Researcher: The binder covers the edge and face of a sheet, plus a neighbouring helix, on a Streptomyces MmyB-like transcription regulator ligand binding domain-containing protein.

The target sequence is: MSAAAGDILAQLDPFPAAVLSRRHDILGYNRAFNAMAGDLDAIDPAKRNQIWLFFVNPYWRRRLFRDRRETVHHLVGSLRASMAAHLDDPAWTTFVDQLLAVSDEFAELWRRHDVVDQVPPARDFLSPAGDLRLTSTKFALEESEATWMVVFSPRDGDTRRRLEELVTRGAKQLKAV

The starting 64-residue minibinder is: MRYEFPGVYIYVEADLKSLKFFKRDLEELMKDKDSPILEELLEILGMAIEELEEEERRRRRRRR

How do they fit together?

Modeller: All structures and outcomes here are computed predictions, with no experimental check. The binder's second strand pairs with the target's backbone at Ala140 and Glu142. Binder Ile10, Val12, Phe22 and Leu45 gather around target Phe139, while binder Leu29, Ile37 and Leu38 cover the target's stretch from Asp7 to Phe15.

Researcher: What happens with Ile10→Phe, Ser35→Ala, Leu38→Met and Leu45→Met in the binder?

Modeller: This design comes out behind its parent, the best design so far, in the prediction. Phe10 keeps isoleucine's partners, target Phe139 and Leu141, but loop residue Ala35 loses the hydrogen bond to target Gln11. On the second helix, Met38 adds target Ile8, while Met45 only grazes Phe139.

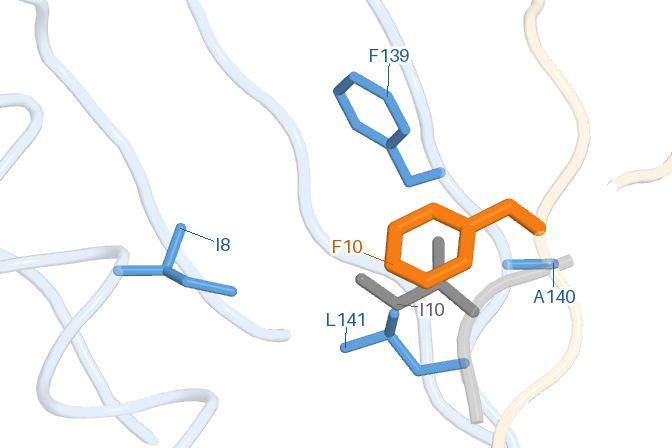
Ile10→Phe beside target Phe139 and Leu141, with the old side chain gray, the new one orange and target residues blue. These views use one predicted model apiece and draw its polar contacts as dashes; the text follows the consensus of the predictions, so the two can differ.

Researcher: And Leu19→Trp, Phe22→Tyr, Leu29→Asn and Leu38→Tyr, all in helices?

Modeller: They are predicted to be strongly deleterious. The binder cannot be placed reliably, so its new contacts are unknown. The parent's Leu29 and Leu38 both cover target Leu12, and polar or bulkier replacements may spoil that hydrophobic fit.

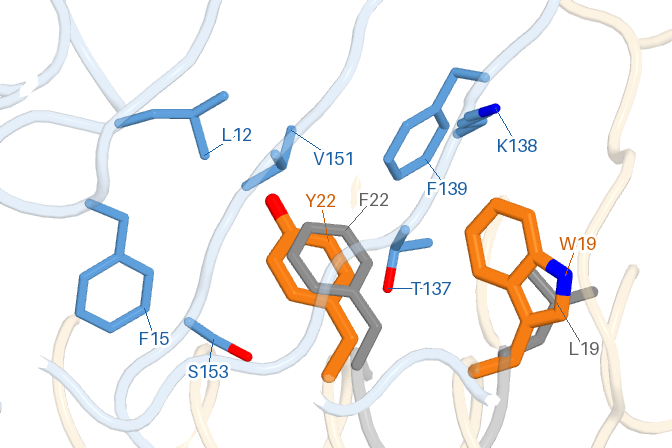
Phe22→Tyr and Leu19→Trp, with target Thr137, Phe139 and Val151.

Researcher: What about Tyr11→Arg, Phe21→Asn and Ser35→Thr?

Modeller: The set is predicted to be neutral. Arg11 preserves strand pairing with target Ala140 and turns a hydrogen bond to target Glu142 into a salt bridge. Thr35 touches target Gln11 without serine's hydrogen bond, possibly offsetting that gain. Neither residue at binder position 21 makes lasting contact.

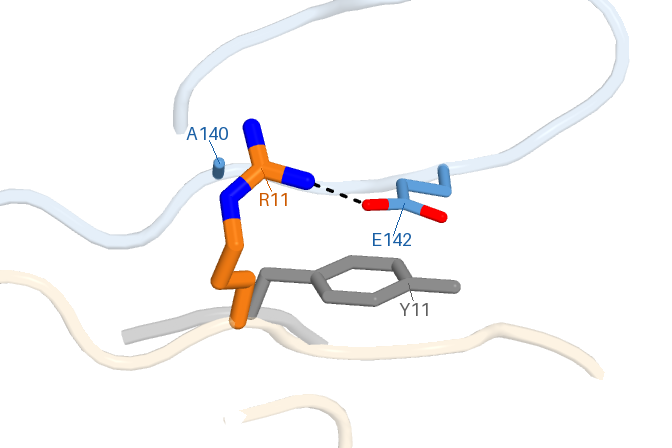
Tyr11→Arg beside target Ala140 and Glu142.

Researcher: How do Tyr3→Glu, Leu29→Gly, Lys33→Pro and Ile37→Ser fare?

Modeller: They come out far behind in the prediction, and no dependable arrangement emerges. In the parent, Leu29 covers target Leu12 and Phe15, Ile37 lies against the target's first helix, and Lys33 hydrogen-bonds to the target's backbone. Removing these side chains together probably strips away too much support.

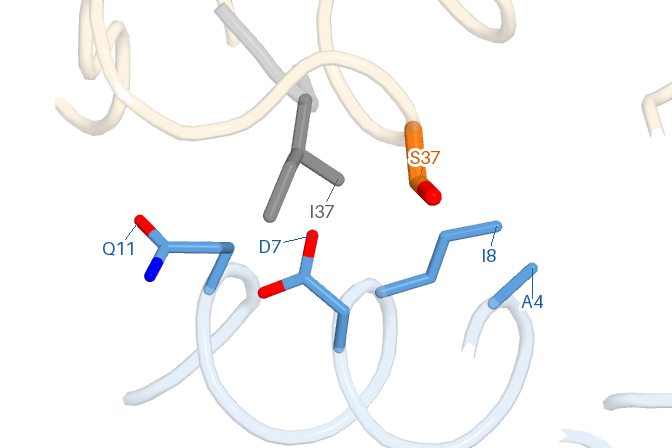
Ile37→Ser near target Asp7, Ile8 and Gln11.

Researcher: What of Pro6→Ala, Ile10→Val and Leu26→Ala?

Modeller: That design is predicted to be strongly deleterious. Loop residue Ala6 reaches target Ile8, but Val10 loses target Leu141. Ala26 no longer brushes target Leu12, and binder Leu29 and Leu38 lose it too. Smaller side chains may leave the hydrophobic interface underfilled.

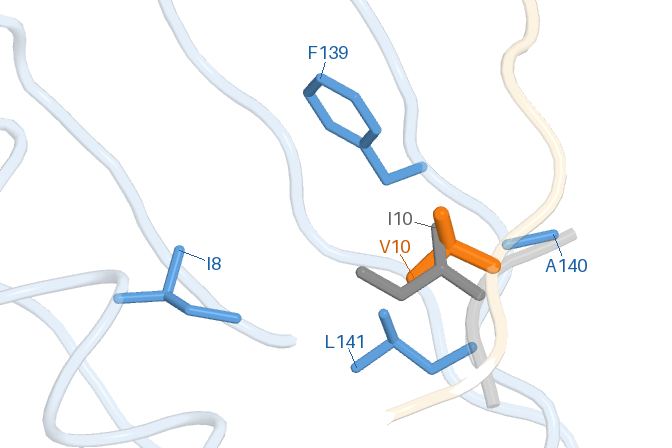
Ile10→Val beside target Phe139 and Leu141.

Researcher: And Val8→Ile, Ser18→Glu, Phe22→His and Leu45→Met?

Modeller: The prediction puts them far behind. On the first helix, His22 hydrogen-bonds to target Ser136, Thr137 and Ser153 but abandons Phe139 and Val151. Ile8 exchanges target Glu143 for Ala4, Glu18 makes only glancing contact, and Met45 keeps target Phe139. Polar bonds may be poor compensation for hydrophobic packing here, though no swap is isolated.

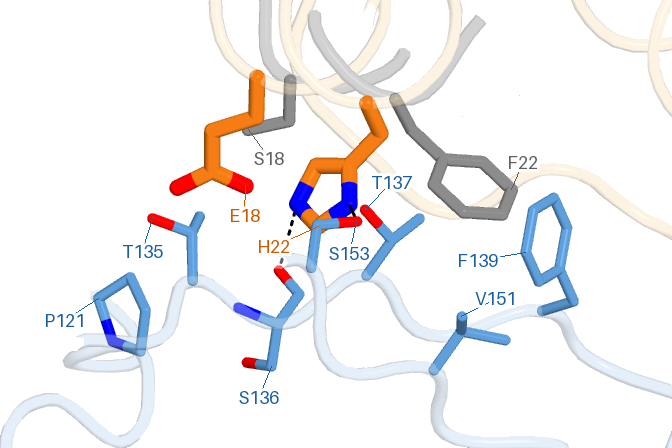
Phe22→His and Ser18→Glu, with target Ser136, Thr137, Phe139 and Ser153.

Researcher: What about Glu4→Lys, Tyr11→Arg, Asp25→Gly and Asp32→Glu?

Modeller: This design comes out ahead in the prediction and becomes the parent. Arg11 again forms a salt bridge with target Glu142. On the first helix, the longer Glu32 forms another with target Arg160, which aspartate hardly reaches, despite the like charge of target Glu164 nearby. Gly25 gives up a hydrogen bond to target Ser153, and position 4 stays off the interface. The credit belongs to the set.

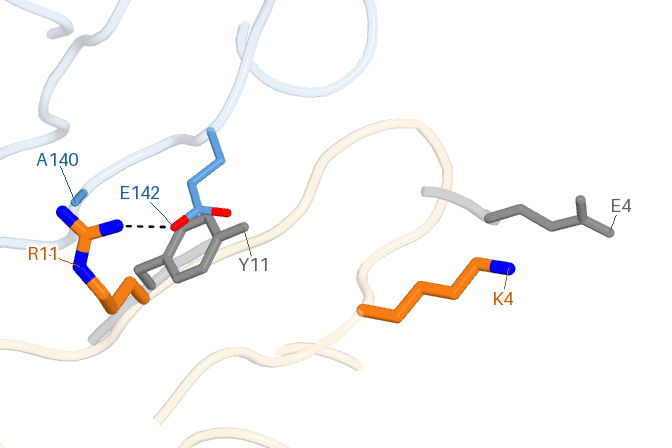
Tyr11→Arg and Glu4→Lys, with target Ala140 and Glu142.

Researcher: What does Phe21→Asn do alone?

Modeller: It is predicted to be beneficial and is carried forward. In this parent, Phe21 on the first helix rests against target Thr135, Ser153, Pro154 and Arg155. Asparagine hydrogen-bonds to the first two and to the backbone of Pro154, so a small amide seems to suit this polar patch. The same swap belongs to the earlier neutral set, suggesting that its value depends on its surroundings.

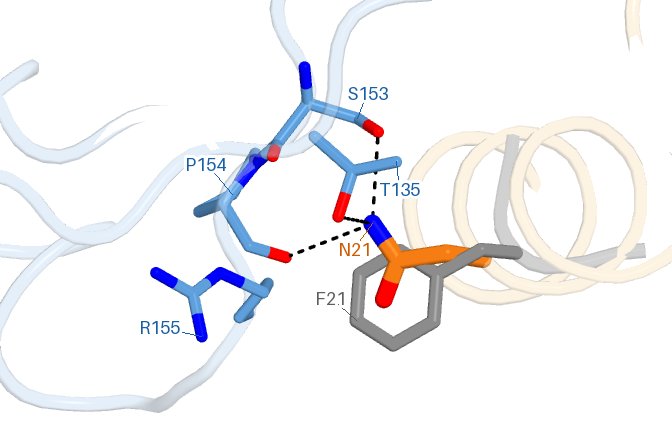
Phe21→Asn among target Thr135, Ser153, Pro154 and Arg155.

Researcher: How about Arg2→Ala, Phe22→Val and Ser35→Gln?

Modeller: Together they are predicted to be deleterious. Val22 keeps target Thr137 and Ser153 but loses Leu12, Phe15, Phe139 and Val151, probably because it is too short. Ala2 also forfeits a salt bridge to target Glu142, and Gln35 the hydrogen bond to target Gln11.

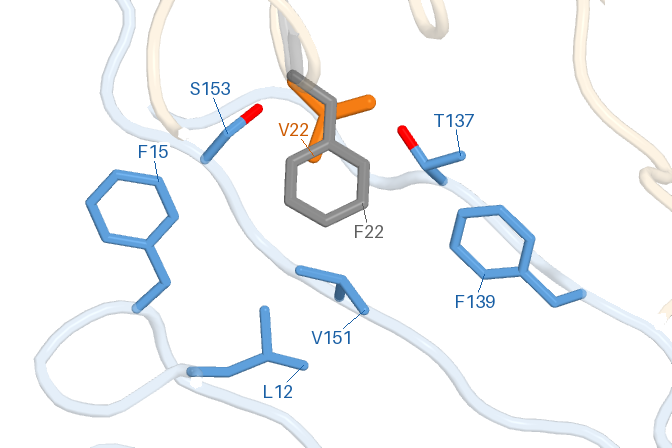
Phe22→Val near target Leu12, Phe15, Phe139 and Val151.

Researcher: And Val8→Ile, Asp15→Pro and Ser18→Ala?

Modeller: They come out level in the prediction, so the parent stays. Ile8 has the same partners as valine. Pro15 and Ala18 settle against target Pro121, and the backbone hydrogen bond from binder position 18 to target Thr137 survives.

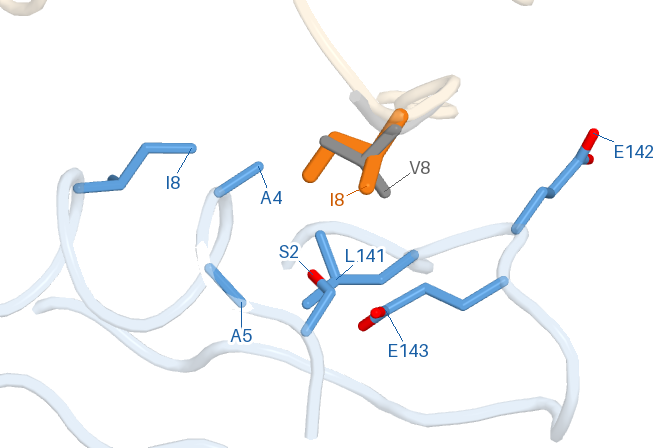
Val8→Ile beside target Ala4, Leu141 and Glu143.

Researcher: What happens with Phe5→Leu, Tyr9→Trp and Phe22→Leu?

Modeller: The prediction puts this design ahead, and all three swaps enter the parent. On the strands, Leu5 still meets target Ile8 and Trp9 still pairs with target Glu142. Leu22 loses target Leu12 and Val151 but retains Phe15 and Phe139. Elsewhere, binder Glu13 gains a salt bridge to target Lys138, and binder Leu26 and Leu29 gain target Phe15 and Pro14 respectively. The benefit may therefore come from how the whole binder settles.

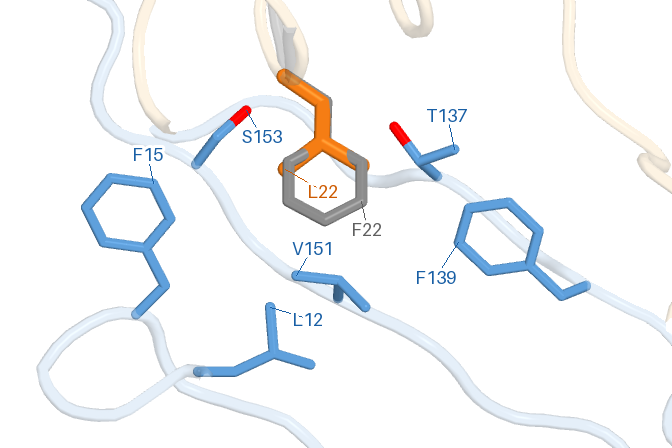
Phe22→Leu among target Phe15, Thr137, Phe139 and Ser153.

Researcher: And Glu32→Gln by itself?

Modeller: It is predicted to be neutral, and Glu32 stays. The salt bridge to target Arg160 becomes a hydrogen bond, while the charge repulsion with target Glu164 disappears. Those effects plausibly cancel.

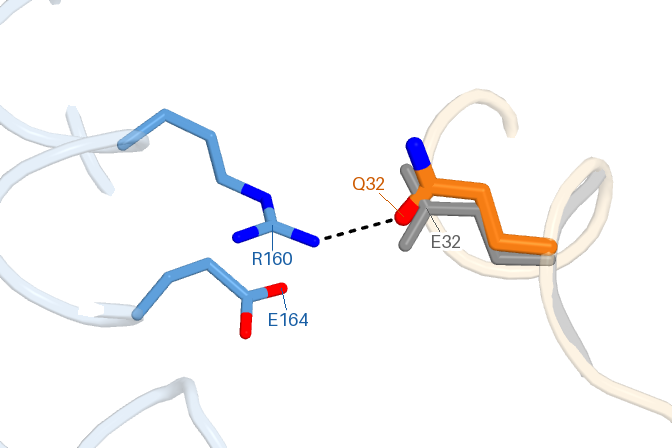
Glu32→Gln beside target Arg160 and Glu164.

Researcher: How do Arg11→Phe, Glu13→Thr and Asn21→Glu fare?

Modeller: They come out behind in the prediction. Phe11 keeps strand pairing but cannot form the salt bridge to target Glu142. In the following loop, Thr13 loses the bonds to target Lys138 and Trp148. Glu21 bonds to target Thr135 instead of Ser153 and Pro154. The thinner polar network is a likely cause.

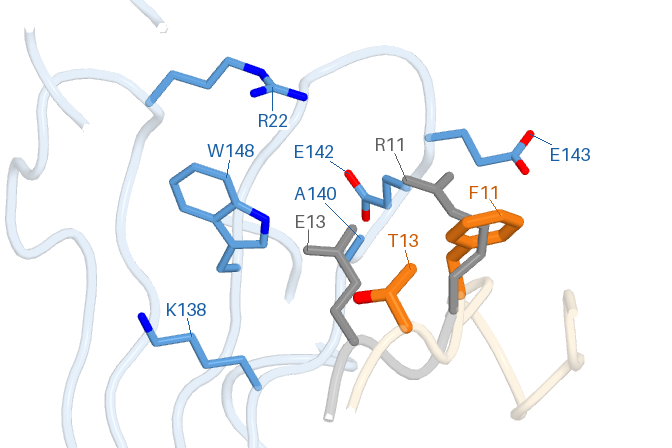
Arg11→Phe and Glu13→Thr, with target Lys138, Glu142 and Trp148.

Researcher: What of Arg2→His, Trp9→Asn, Leu22→Trp and Lys33→Leu?

Modeller: This combination is predicted to be strongly deleterious. His2 loses the salt bridge to target Glu142, and Asn9 keeps only its backbone bond there. Trp22 reaches target Leu12 and Val151 but leaves Phe15 and Phe139, perhaps because of its bulk. Leu33 lacks lysine's hydrogen bonds to the backbone of target Gln11 and Asp13.

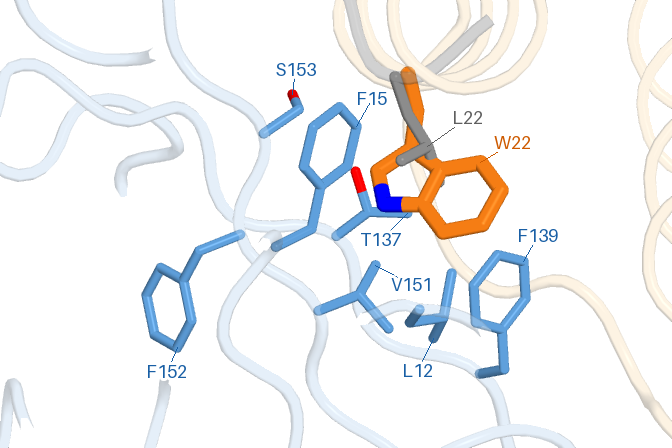
Leu22→Trp near target Leu12, Phe15, Phe139 and Val151.

Researcher: What does Asp15→Pro do alone?

Modeller: It comes out even with the parent in the prediction and is not kept. The binder's loop now rests on target Pro121, which aspartate only skims, but that contact apparently adds little.

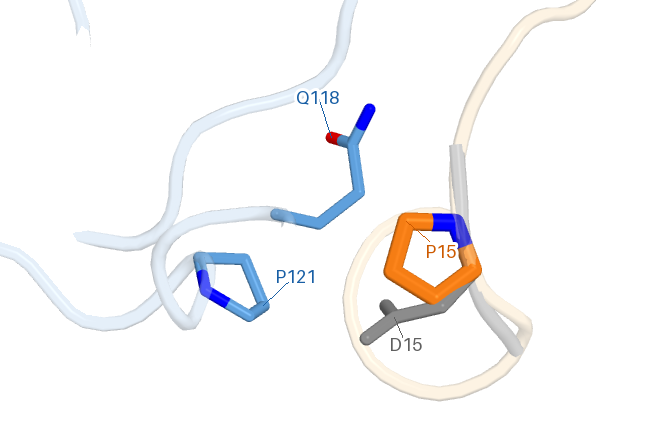
Asp15→Pro beside target Gln118 and Pro121.

Researcher: And Ile10→Thr?

Modeller: That swap is predicted to be deleterious. Threonine hydrogen-bonds to the backbone of target Ala140 but gives up packing against Phe139 and Leu141. Binder Glu13 also loses its salt bridge to target Lys138 and its bond to Trp148. Both side chains are branched and suit strands, so the lost hydrophobic surface probably matters.

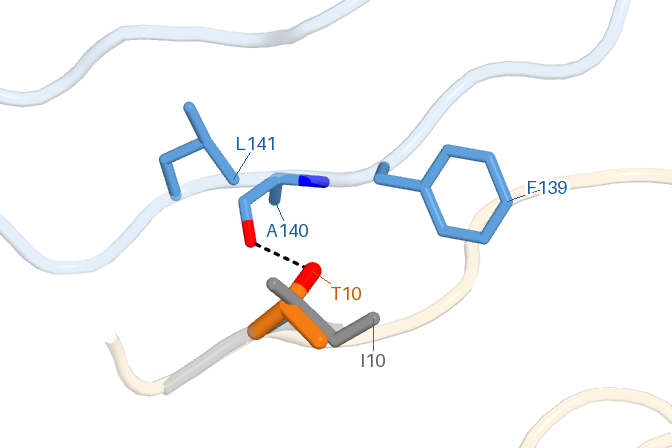
Ile10→Thr beside target Phe139, Ala140 and Leu141.

Researcher: What about Trp9→Arg, Ile10→Ser, Asp15→Leu and Leu41→Val?

Modeller: The design falls far behind in the prediction, and its placement is too uncertain to read contacts. The parent's Ile10 and second-helix Leu41 both touch target Phe139, so shrinking them together may undermine that cluster.

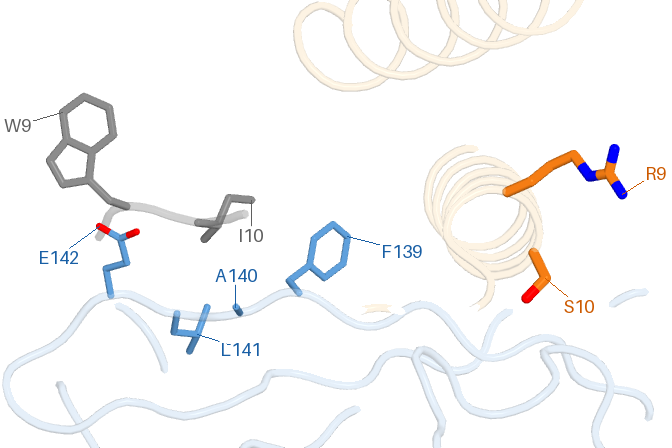
Ile10→Ser and Trp9→Arg laid onto the parent's pose, with target Phe139, Leu141 and Glu142.

Researcher: Which design is best overall?

Modeller: The one carrying Glu4→Lys, Phe5→Leu, Tyr9→Trp, Tyr11→Arg, Phe21→Asn, Phe22→Leu, Asp25→Gly and Asp32→Glu. It comes out far ahead of the start in the prediction, with a confidently modelled interface.

Its sequence is: MRYKLPGVWIRVEADLKSLKNLKRGLEELMKEKDSPILEELLEILGMAIEELEEEERRRRRRRR

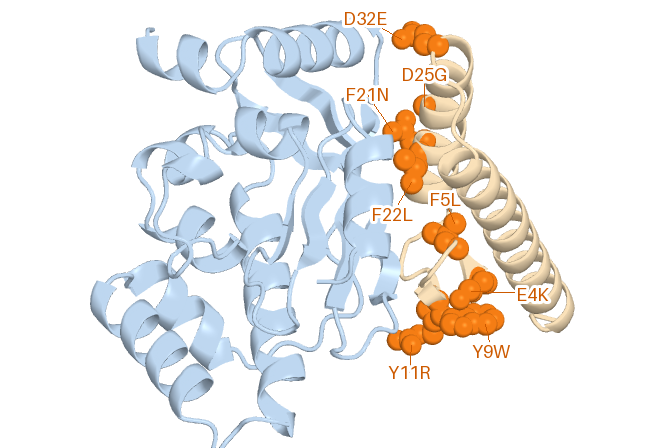
The whole final complex, with the target pale blue, the binder pale orange and side chains that differ from the start as orange spheres.

Researcher: So what does this target want from a binder?

Modeller: The predictions favor backbone pairing from binder positions 9, 11 and 13 to target Glu142, Ala140 and Lys138, backed by hydrophobic side chains around target Phe139. Isoleucine is preferred at binder position 10. At 22, leucine or phenylalanine reaches Phe139, while designs with valine, histidine, tyrosine or tryptophan fall behind, though always alongside other swaps. Binder Leu26, Leu29, Ile37 and Leu38 supply nonpolar cover for the target's first helix and following loop.

Around that core, the predictions favor matched polar partners: binder Arg2 and Arg11 for target Glu142, binder Glu13 for target Lys138, and binder Asn21 for the patch around target Ser153. Glutamate or glutamine at binder position 32 serves target Arg160, and binder Lys33 and Ser35 bond to target Gln11. They disfavor removing several of these polar partners together, shrinking several core side chains at once, or trading hydrophobic contact with target Phe139 for hydrogen bonds.